# Side-chain swaps in an antibody Fv modelled against formate dehydrogenase

A leucine projects from a helix of the target, a formate dehydrogenase sequence from unclassified Porticoccaceae (possibly a single domain), into the heavy-chain loops of an antibody Fv. The light chain meets a neighbouring target loop.

Target sequence: MSESKLQRLVDMINQIALNMSANGGEQMVADQVAQHLEKFWAPPMKALITQQPLGVDIGLTPIAQIAVQSLLKIQQAKLD

Starting Fv: VH: EVQLVQSGAEVKKPGASVKVSCKASGYTFTEYFIYWVRQAPGQGLEWIGEILPYFGQTNFNEKFKSRATLTVDTSTSTAYLELSSLRSEDTAVYYCARKLFKSYWGQGTLVTVSS VL: DIQMTQSPSSLSASVGDRVTITCKASQNIGSELAWFQQKPGKAPKGLIRSASTLLSGVPSRFSGSGSGTDFTLTISSLQPEDFATYYCQQGYTFPLTFGQGTKVEIK

Predicted structure:
């Protein structure tokens, strides 16, 4: 069985968020996850994950969903 | 400067197909979704679908899924919308746009379907 | 599909007026709402994403507010170049859907 590229990225974000969950509150952990993704993930990987609508459940945990939104804010700030 | 430049106007008969091109410049083409929207004369906007060039990932409005094909050519930084089995109701201006952050739209392509 | 209902369908206002346009979603869309401006014969232009985030290069007289089902675009001091049709769009779920538009005419 093979999984889609999107599902593999979702699994990775969920695991990263789990690994950081002891660092603080939900928003703090989400921001740390977002900064990790911005620093280490290739641009097309970030585009695929950040451009899915929130109403389509792709399997992100609540912290991971907040992290994806934080990533969008970081990316827009860099373009400003 | 980011630009999206579309192919010229088309006149088609019912039952034909049309292929609209959208050439991108000024940014890394593979890294952003291109989405397609149409606007019938005197009417509002309707989303057709979108494609991420790097992965070929597409999302479609179910209304168009059986008749619309979205493709890209990364060597020319060009996106394509092909719409088949055209009907008079498909008469519209077709737009491509780059998704996210800043607003970049093509100039539009008028497709007229008449007998 | 999520229906987006704009009101009013058209309005007339004078330069300097505060203009308010509303957009109502048929279900909760959180803050996944964008606003677009379109002038006759031109492509749409994005103004606002995520209900309230102003896009780069958009004048500060434009603002957006709301969450859930009720959203508002406000032009604090209408200028002659703001004569256009305005559309909202939900980005919450597929298919992405637009409101039917609000035409703003300058007296």
């Amino acid at each position: 069985m093979s999984e889609s590229k999107l599902q593999r990225l979702v699994d990775m974000i969920n695991q990263i968020a789990l690994n950081m969950s002891a660092n603080g509150g939900e928003q703090m952990v989400a921001d740390q996850v977002a900064q990790h993704l911005e620093k280490f993930w290739a641009p097309p990987m970030k585009a695929l994950i950040t451009q899915q609508p929130l109403g389509v459940d792709i399997g992100l945990t609540p912290i991971a969903q907040i992290a994806v939104q934080s990533l969008l804010k970081i990316q827009q700030a860099k373009l400003d | 400067e980011v630009q999206l430049v579309q192919s010229g106007a088309e006149v088609k008969k019912p039952g034909a197909s049309v292929k609209v091109s959208c050439k991108a410049s000024g940014y890394t083409f593979t890294e952003y979704f291109i989405y397609w929207v149409r606007q019938a004369p005197g009417q509002g906007l309707e989303w057709i679908g979108e494609i991420l060039p790097y992965f070929g990932q597409t999302n479609f409005n179910e209304k168009f899924k059986s008749r619309a094909t979205l493709t890209v050519d990364t060597s020319t930084s060009t996106a394509y919308l092909e719409l088949s089995s055209l009907r008079s109701e498909d008469t519209a201006v077709y737009y491509c746009a780059r998704k996210l952050f800043k607003s970049y739209w093509g100039q539009g392509t008028l497709v007229t379907v008449s007998s | 599909d999520i229906q987006m209902t704009q009101s009013p369908s058209s309005l007339s206002a004078s330069v300097g007026d505060r203009v308010t346009i509303t957009c109502k979603a048929s279900q909760n869309i959180g803050s996944e709402l964008a606003w677009f401006q379109q002038k006759p014969g031109k492509a749409p232009k994005g103004l606002i994403r995520s209900a309230s985030t102003l896009l780069s290069g958009v004048p500060s007289r434009f603002s957006g507010s709301g969450s859930g089902t009720d959203f508002t675009l406000t032009i604090s001091s209408l200028q002659p170049e703001d004569f256009a049709t305005y559309y909202c769009q939900q980005g919450y779920t597929f298919p992405l859907t637009f409101g039917q538009g609000t035409k703003v005419e300058i007296k």

All structures and outcomes here are computed rather than measured, with each swap's effect inferred from a prediction of the interface. HC and LC mark the binder's heavy and light chains, each numbered sequentially; residues without a chain label belong to the target. The starting Fv is the first lead.

## HC p.Phe33Pro + LC p.Ser56Gly

Proline replaces HC Phe33, which rests against Leu48 and Gln51, and glycine replaces LC Ser56, which has no lasting contact. The design is predicted to bind far worse and finds no reliable placement. Losing the ring beside Leu48 is the likelier cause, although neither swap is isolated.

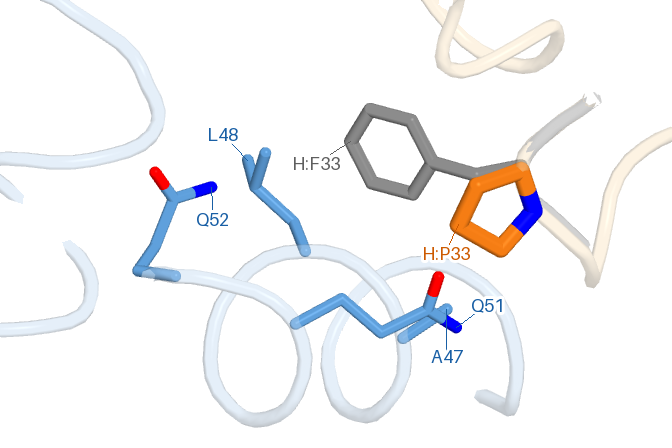
HC p.Phe33Pro laid onto the earlier pose, with the old side chain gray, the new one orange, and target Ala47, Leu48, Gln51 and Gln52 blue. These views use one predicted model apiece and draw its polar contacts as dashes; a bond that most other predictions lack is treated as absent in the text.

## HC p.Gln57Val + LC p.Gly91Gln

HC Gln57 lies against Leu48, while LC Gly91 grazes Pro53. With valine and glutamine in their places, the design comes out ahead in the prediction and becomes the current lead. HC Val57 keeps Leu48 and adds Ser2, whereas LC Gln91 remains marginal. A nonpolar neighbour plausibly suits the leucine better, but either swap could contribute.

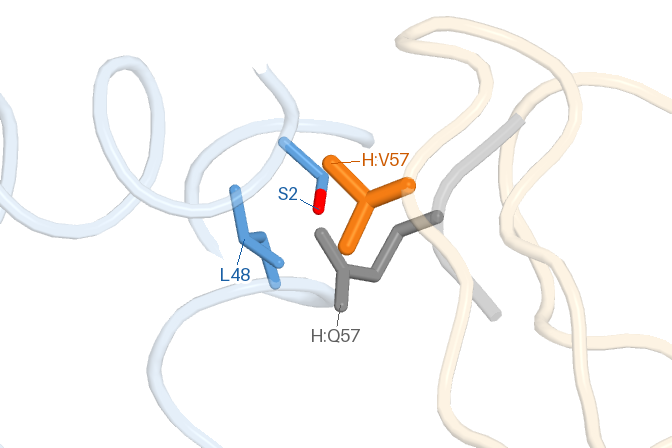
HC p.Gln57Val beside target Ser2 and Leu48.

## HC p.Tyr54Arg + LC p.Tyr92Gly

HC Tyr54 covers Pro44; LC Tyr92 lies along Leu54 and Gly55, sharing a main-chain hydrogen bond with the latter. Swapping in arginine and glycine leaves the design far behind in the prediction. No dependable complex emerges, perhaps because both chains lose aromatic packing at once.

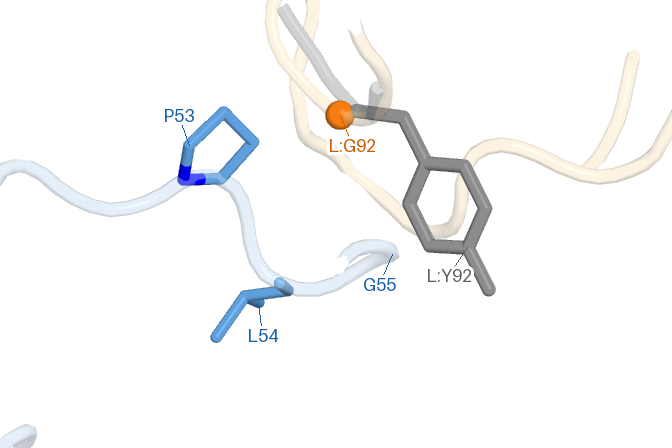
LC p.Tyr92Gly laid onto the earlier pose, near target Pro53, Leu54 and Gly55.

## HC p.Thr30Pro + HC p.Thr58Phe

Proline and phenylalanine replace HC Thr30 and HC Thr58, which only brush Pro44 and Ser2, respectively. Predicted binding is about the same, and the current lead stays. HC Pro30 has no persistent contact and HC Phe58 just reaches Met1, suggesting that both positions are peripheral.

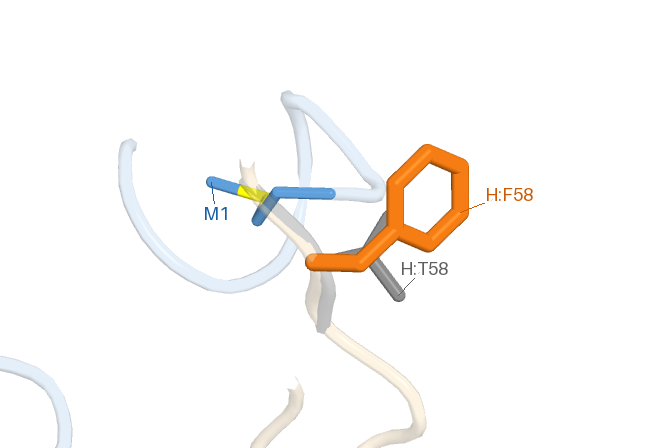
HC p.Thr58Phe beside target Met1.

## HC p.Gly56Glu + HC p.Phe101Asn

HC Gly56, without a regular partner, becomes glutamate, and HC Phe101, lying against Leu72, Gln75, Gln76 and Leu79, becomes asparagine. This design is predicted to bind better, and both swaps are carried forward. Neither new residue holds a contact, but HC Lys99 now meets Gln51. Removing the ring may let CDR-H3 settle differently, though the contacts do not clearly explain the gain.

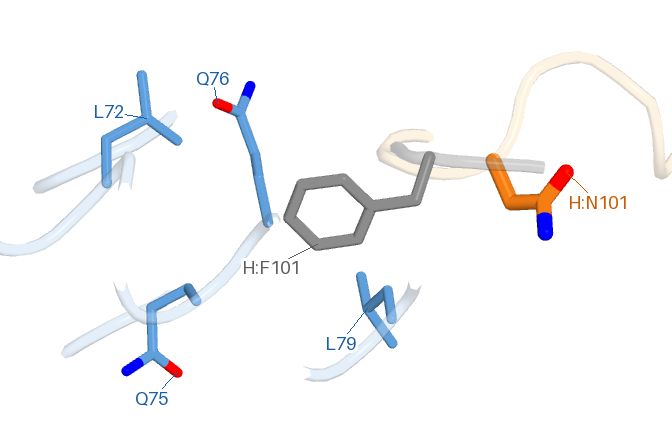
HC p.Phe101Asn with target Leu72, Gln75, Gln76 and Leu79.

## HC p.Glu31Lys + LC p.Tyr92Arg

Positive charges replace HC Glu31, which touches Pro43 and Pro44, and LC Tyr92, on Leu54 and Gly55. The prediction puts the design far behind, without a trustworthy pose. Arginine may be a poor substitute for a ring against the nonpolar loop, and the charge reversal could also matter.

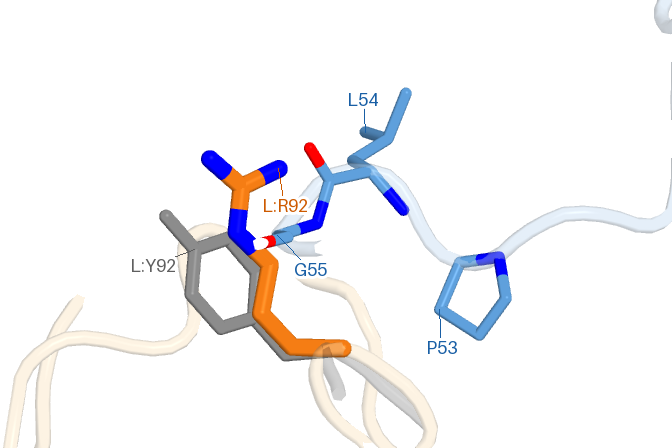
LC p.Tyr92Arg laid onto the earlier pose, with target Pro53, Leu54 and Gly55.

## LC p.Tyr92Trp + LC p.Thr93Trp

Tryptophans replace LC Tyr92, on Leu54 and Gly55, and LC Thr93, on Gly55. The design comes out about level in the prediction and is not adopted. LC Trp92 preserves the packing and backbone hydrogen bond, LC Trp93 adds Val56, and HC Lys99 loses Gln51. The target loop apparently has room for larger rings.

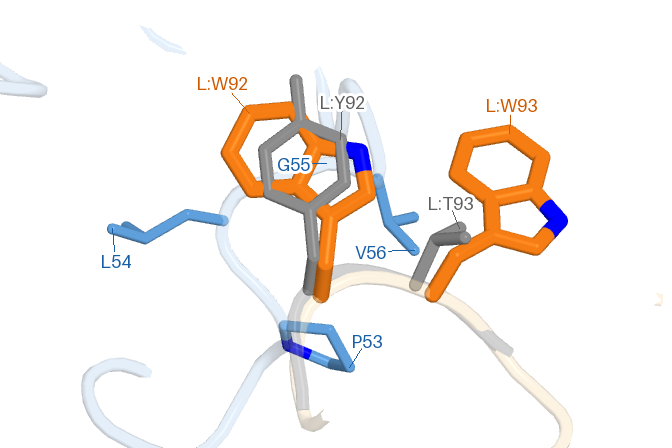
LC p.Tyr92Trp + LC p.Thr93Trp along target Pro53, Leu54, Gly55 and Val56.

## HC p.Tyr54Gln + LC p.Phe94Ile

HC Tyr54, on Pro44, becomes glutamine, and LC Phe94, on Pro53 and Val56, becomes isoleucine. Binding is predicted to be far worse. Both replacements keep their partners, although HC Lys99 loses Gln51, so the contacts explain little. Aromatic faces often stack favourably on proline, and the loss of such stacking at either position may be responsible.

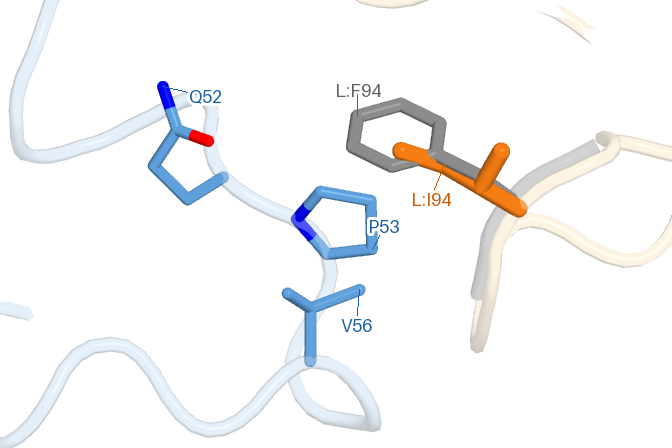
LC p.Phe94Ile with target Gln52, Pro53 and Val56.

## LC p.Arg49His + LC p.Gln91Tyr

Framework residue LC Arg49 touches and hydrogen-bonds to Gln76, while LC Gln91 skims Pro53. Histidine and tyrosine leave predicted binding essentially unchanged, so the current lead stands. LC His49 loses the bond and scarcely reaches Gln76; LC Tyr91 brushes Pro53 and Leu54. That bond seems dispensable, unless the tyrosine compensates.

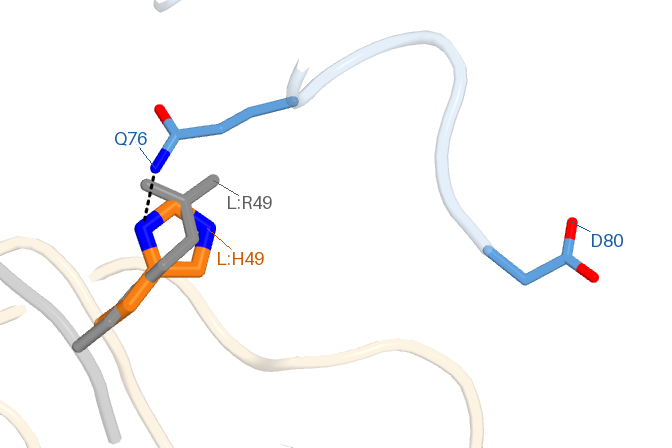
LC p.Arg49His near target Gln76 and Asp80.

## HC p.Phe33Asp + HC p.Tyr54Asp

Aspartates replace HC Phe33, against Leu48 and Gln51, and HC Tyr54, against Pro44. The resulting Fv is predicted to bind much worse, and its placement is uncertain. Carboxylates are costly to remove from water, and this largely nonpolar patch probably offers little in return.

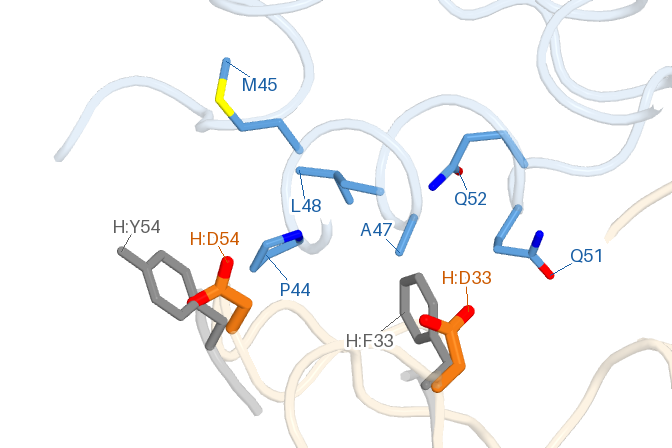
HC p.Phe33Asp + HC p.Tyr54Asp laid onto the earlier pose, around target Pro44, Ala47, Leu48 and Gln51.

## HC p.Leu52Val + HC p.Val57Ala

HC Leu52 and HC Val57, both touching Leu48, are shortened to valine and alanine. The design falls far behind in the prediction. HC Val52 hardly reaches Leu48, HC Ala57 loses steady contact, and HC Glu31 slips off Pro44. Nonpolar character alone seems insufficient without the length to enclose the leucine.

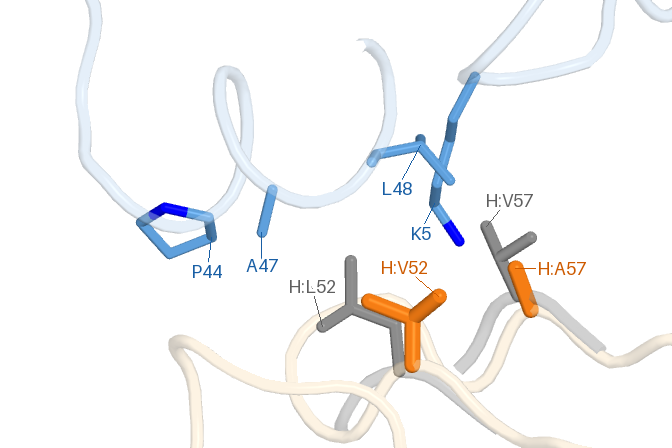
HC p.Leu52Val + HC p.Val57Ala with target Lys5, Pro44, Ala47 and Leu48.

## HC p.Leu100Pro + LC p.Glu32Gln

Proline replaces HC Leu100, which contacts Gln51 and Leu79, and glutamine replaces LC Glu32, which contacts Leu54. Predicted to bind better, this design becomes the current lead. HC Pro100 retains only Leu79, and LC Gln32 stays on Leu54. Proline may stiffen CDR-H3, or a neutral amide may sit more easily beside leucine; the effects cannot be separated.

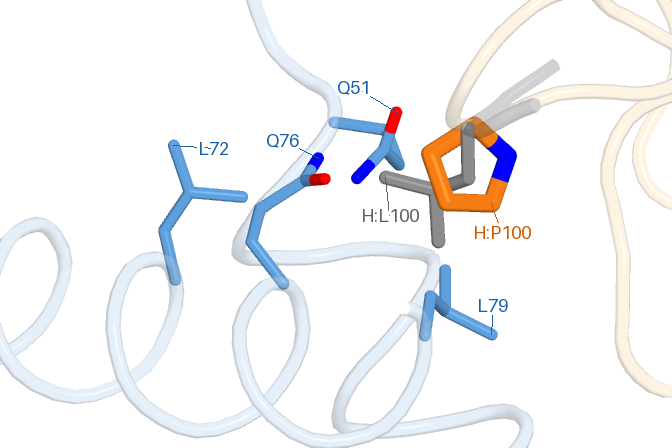
HC p.Leu100Pro with target Gln51, Leu72, Gln76 and Leu79.

## HC p.Leu52Met + HC p.Phe55Met

Methionines replace HC Leu52, on Leu48, and HC Phe55, which spans Lys5, Pro44, Met45 and Leu48. The design comes out behind in the prediction. HC Met52 adds Ala47 and LC Thr93 regains Gly55, but HC Met55 keeps only Lys5, now with a backbone hydrogen bond. The lost coverage of the helix probably outweighs these additions.

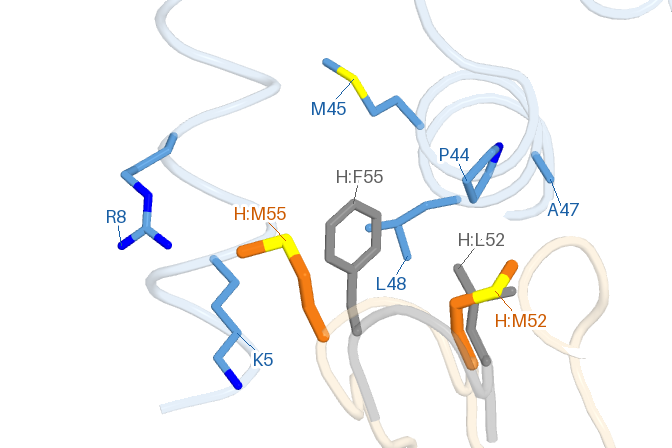
HC p.Leu52Met + HC p.Phe55Met among target Lys5, Pro44, Met45, Ala47 and Leu48.

## HC p.Tyr54Phe + LC p.Tyr92Phe

These swaps remove the hydroxyls of HC Tyr54, on Pro44, and LC Tyr92, on Leu54 and Gly55. The prediction is roughly a tie, and the tyrosines stay. Both phenylalanines preserve the contacts, including the main-chain bond to Gly55, which suggests that the rings matter more than their hydroxyls.

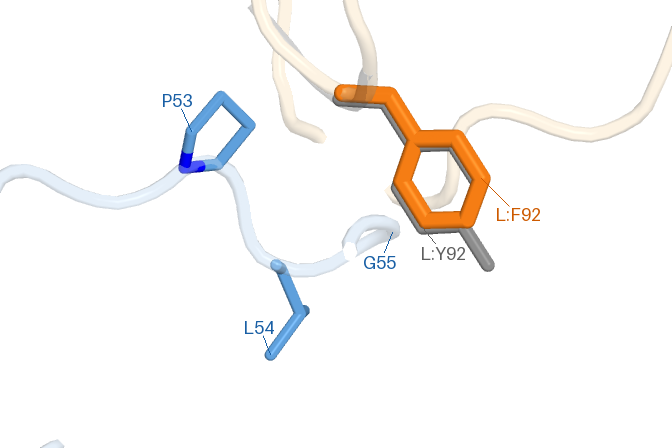
LC p.Tyr92Phe beside target Pro53, Leu54 and Gly55.

## HC p.Phe33Asn + LC p.Tyr92Glu

Asparagine takes the place of HC Phe33 at Leu48 and Gln51, and glutamate that of LC Tyr92 at Leu54 and Gly55. Far worse binding is predicted, with no convincing arrangement of the complex. Each swap offers a polar group to a target leucine, so either could be at fault.

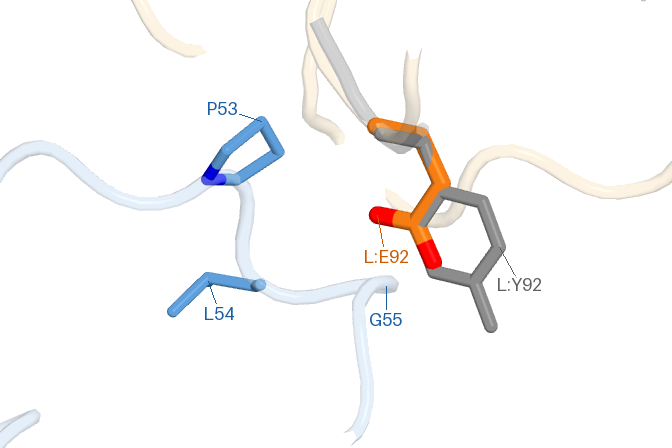
LC p.Tyr92Glu with target Pro53, Leu54 and Gly55.

## HC p.Tyr54Arg + HC p.Asn101Ser

HC Tyr54, on Pro44, becomes arginine, and HC Asn101, which touches Leu79 in the current lead, becomes serine. The design trails far behind in the prediction and cannot be placed reliably. Since HC position 101 has already tolerated a drastic swap, suspicion falls mainly on the missing ring over Pro44.

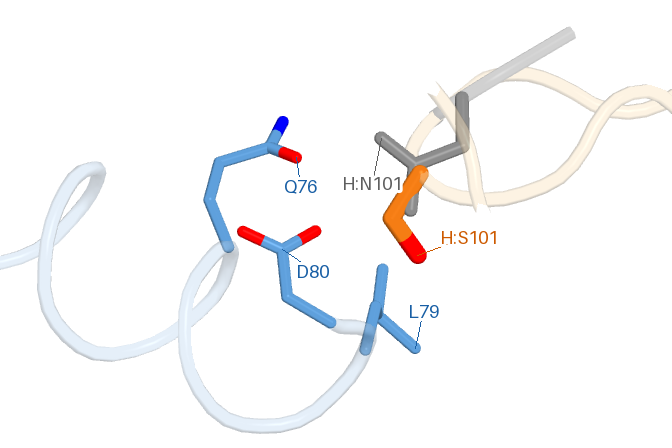
HC p.Asn101Ser laid onto the earlier pose, near target Gln76, Leu79 and Asp80.

## LC p.Arg49Ser + LC p.Tyr92Ser

Serines replace LC Arg49, now salt-bridged to Asp80 as well as bonded to Gln76, and LC Tyr92, on Leu54 and Gly55. This design is predicted to bind far worse. LC Ser49 loses contact, while HC Asn101 gains a hydrogen bond to Asp80. LC Ser92 forms main-chain bonds with Leu54 and Gly55 but no longer packs against them. The new bonds apparently cannot make up for the lost ring and arginine contacts.

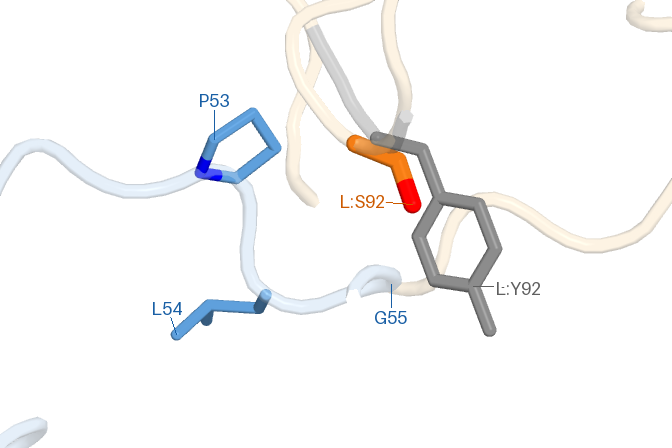
LC p.Tyr92Ser beside target Pro53, Leu54 and Gly55.

## The accumulated swaps and the target's preferences

The best design carries HC p.Gly56Glu + HC p.Gln57Val + HC p.Leu100Pro + HC p.Phe101Asn + LC p.Glu32Gln + LC p.Gly91Gln. It is predicted to bind far better than the starting Fv, with a confidently modelled interface.

Final Fv: VH: EVQLVQSGAEVKKPGASVKVSCKASGYTFTEYFIYWVRQAPGQGLEWIGEILPYFEVTNFNEKFKSRATLTVDTSTSTAYLELSSLRSEDTAVYYCARKPNKSYWGQGTLVTVSS VL: DIQMTQSPSSLSASVGDRVTITCKASQNIGSQLAWFQQKPGKAPKGLIRSASTLLSGVPSRFSGSGSGTDFTLTISSLQPEDFATYYCQQQYTFPLTFGQGTKVEIK

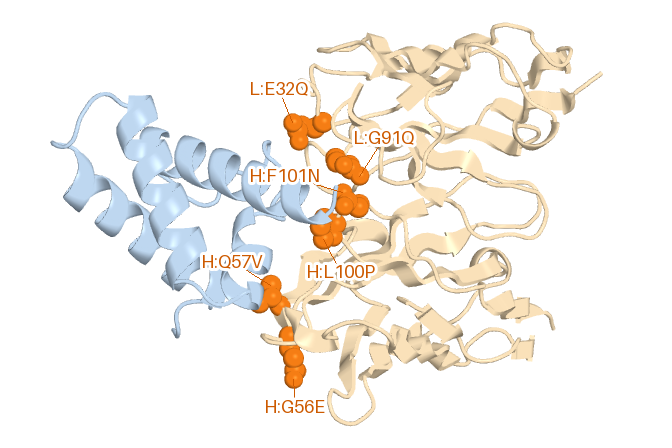
The final complex, with the target pale blue, the binder pale orange, and side chains that differ from the start as orange spheres.

The predictions favour nonpolar coverage of two target patches. On the helix bearing Pro44 and Leu48, they favour aromatic rings at HC positions 33, 54 and 55, supported by aliphatic side chains with the reach of HC Leu52 and HC Val57. On the loop from Pro53 to Val56, they favour LC Phe94 and an aromatic residue at LC position 92, where tyrosine, phenylalanine and tryptophan all appear acceptable.

Around these patches, the favoured design has compact HC Pro100 and HC Asn101 near Leu79 and neutral LC Gln32 beside Leu54, and it retains HC Glu31 and LC Arg49. Because the swaps come in pairs, each positional preference remains an inference. Taken together, the predictions argue against shortening the side chains around Leu48, and against trading the central rings for small, polar or charged residues.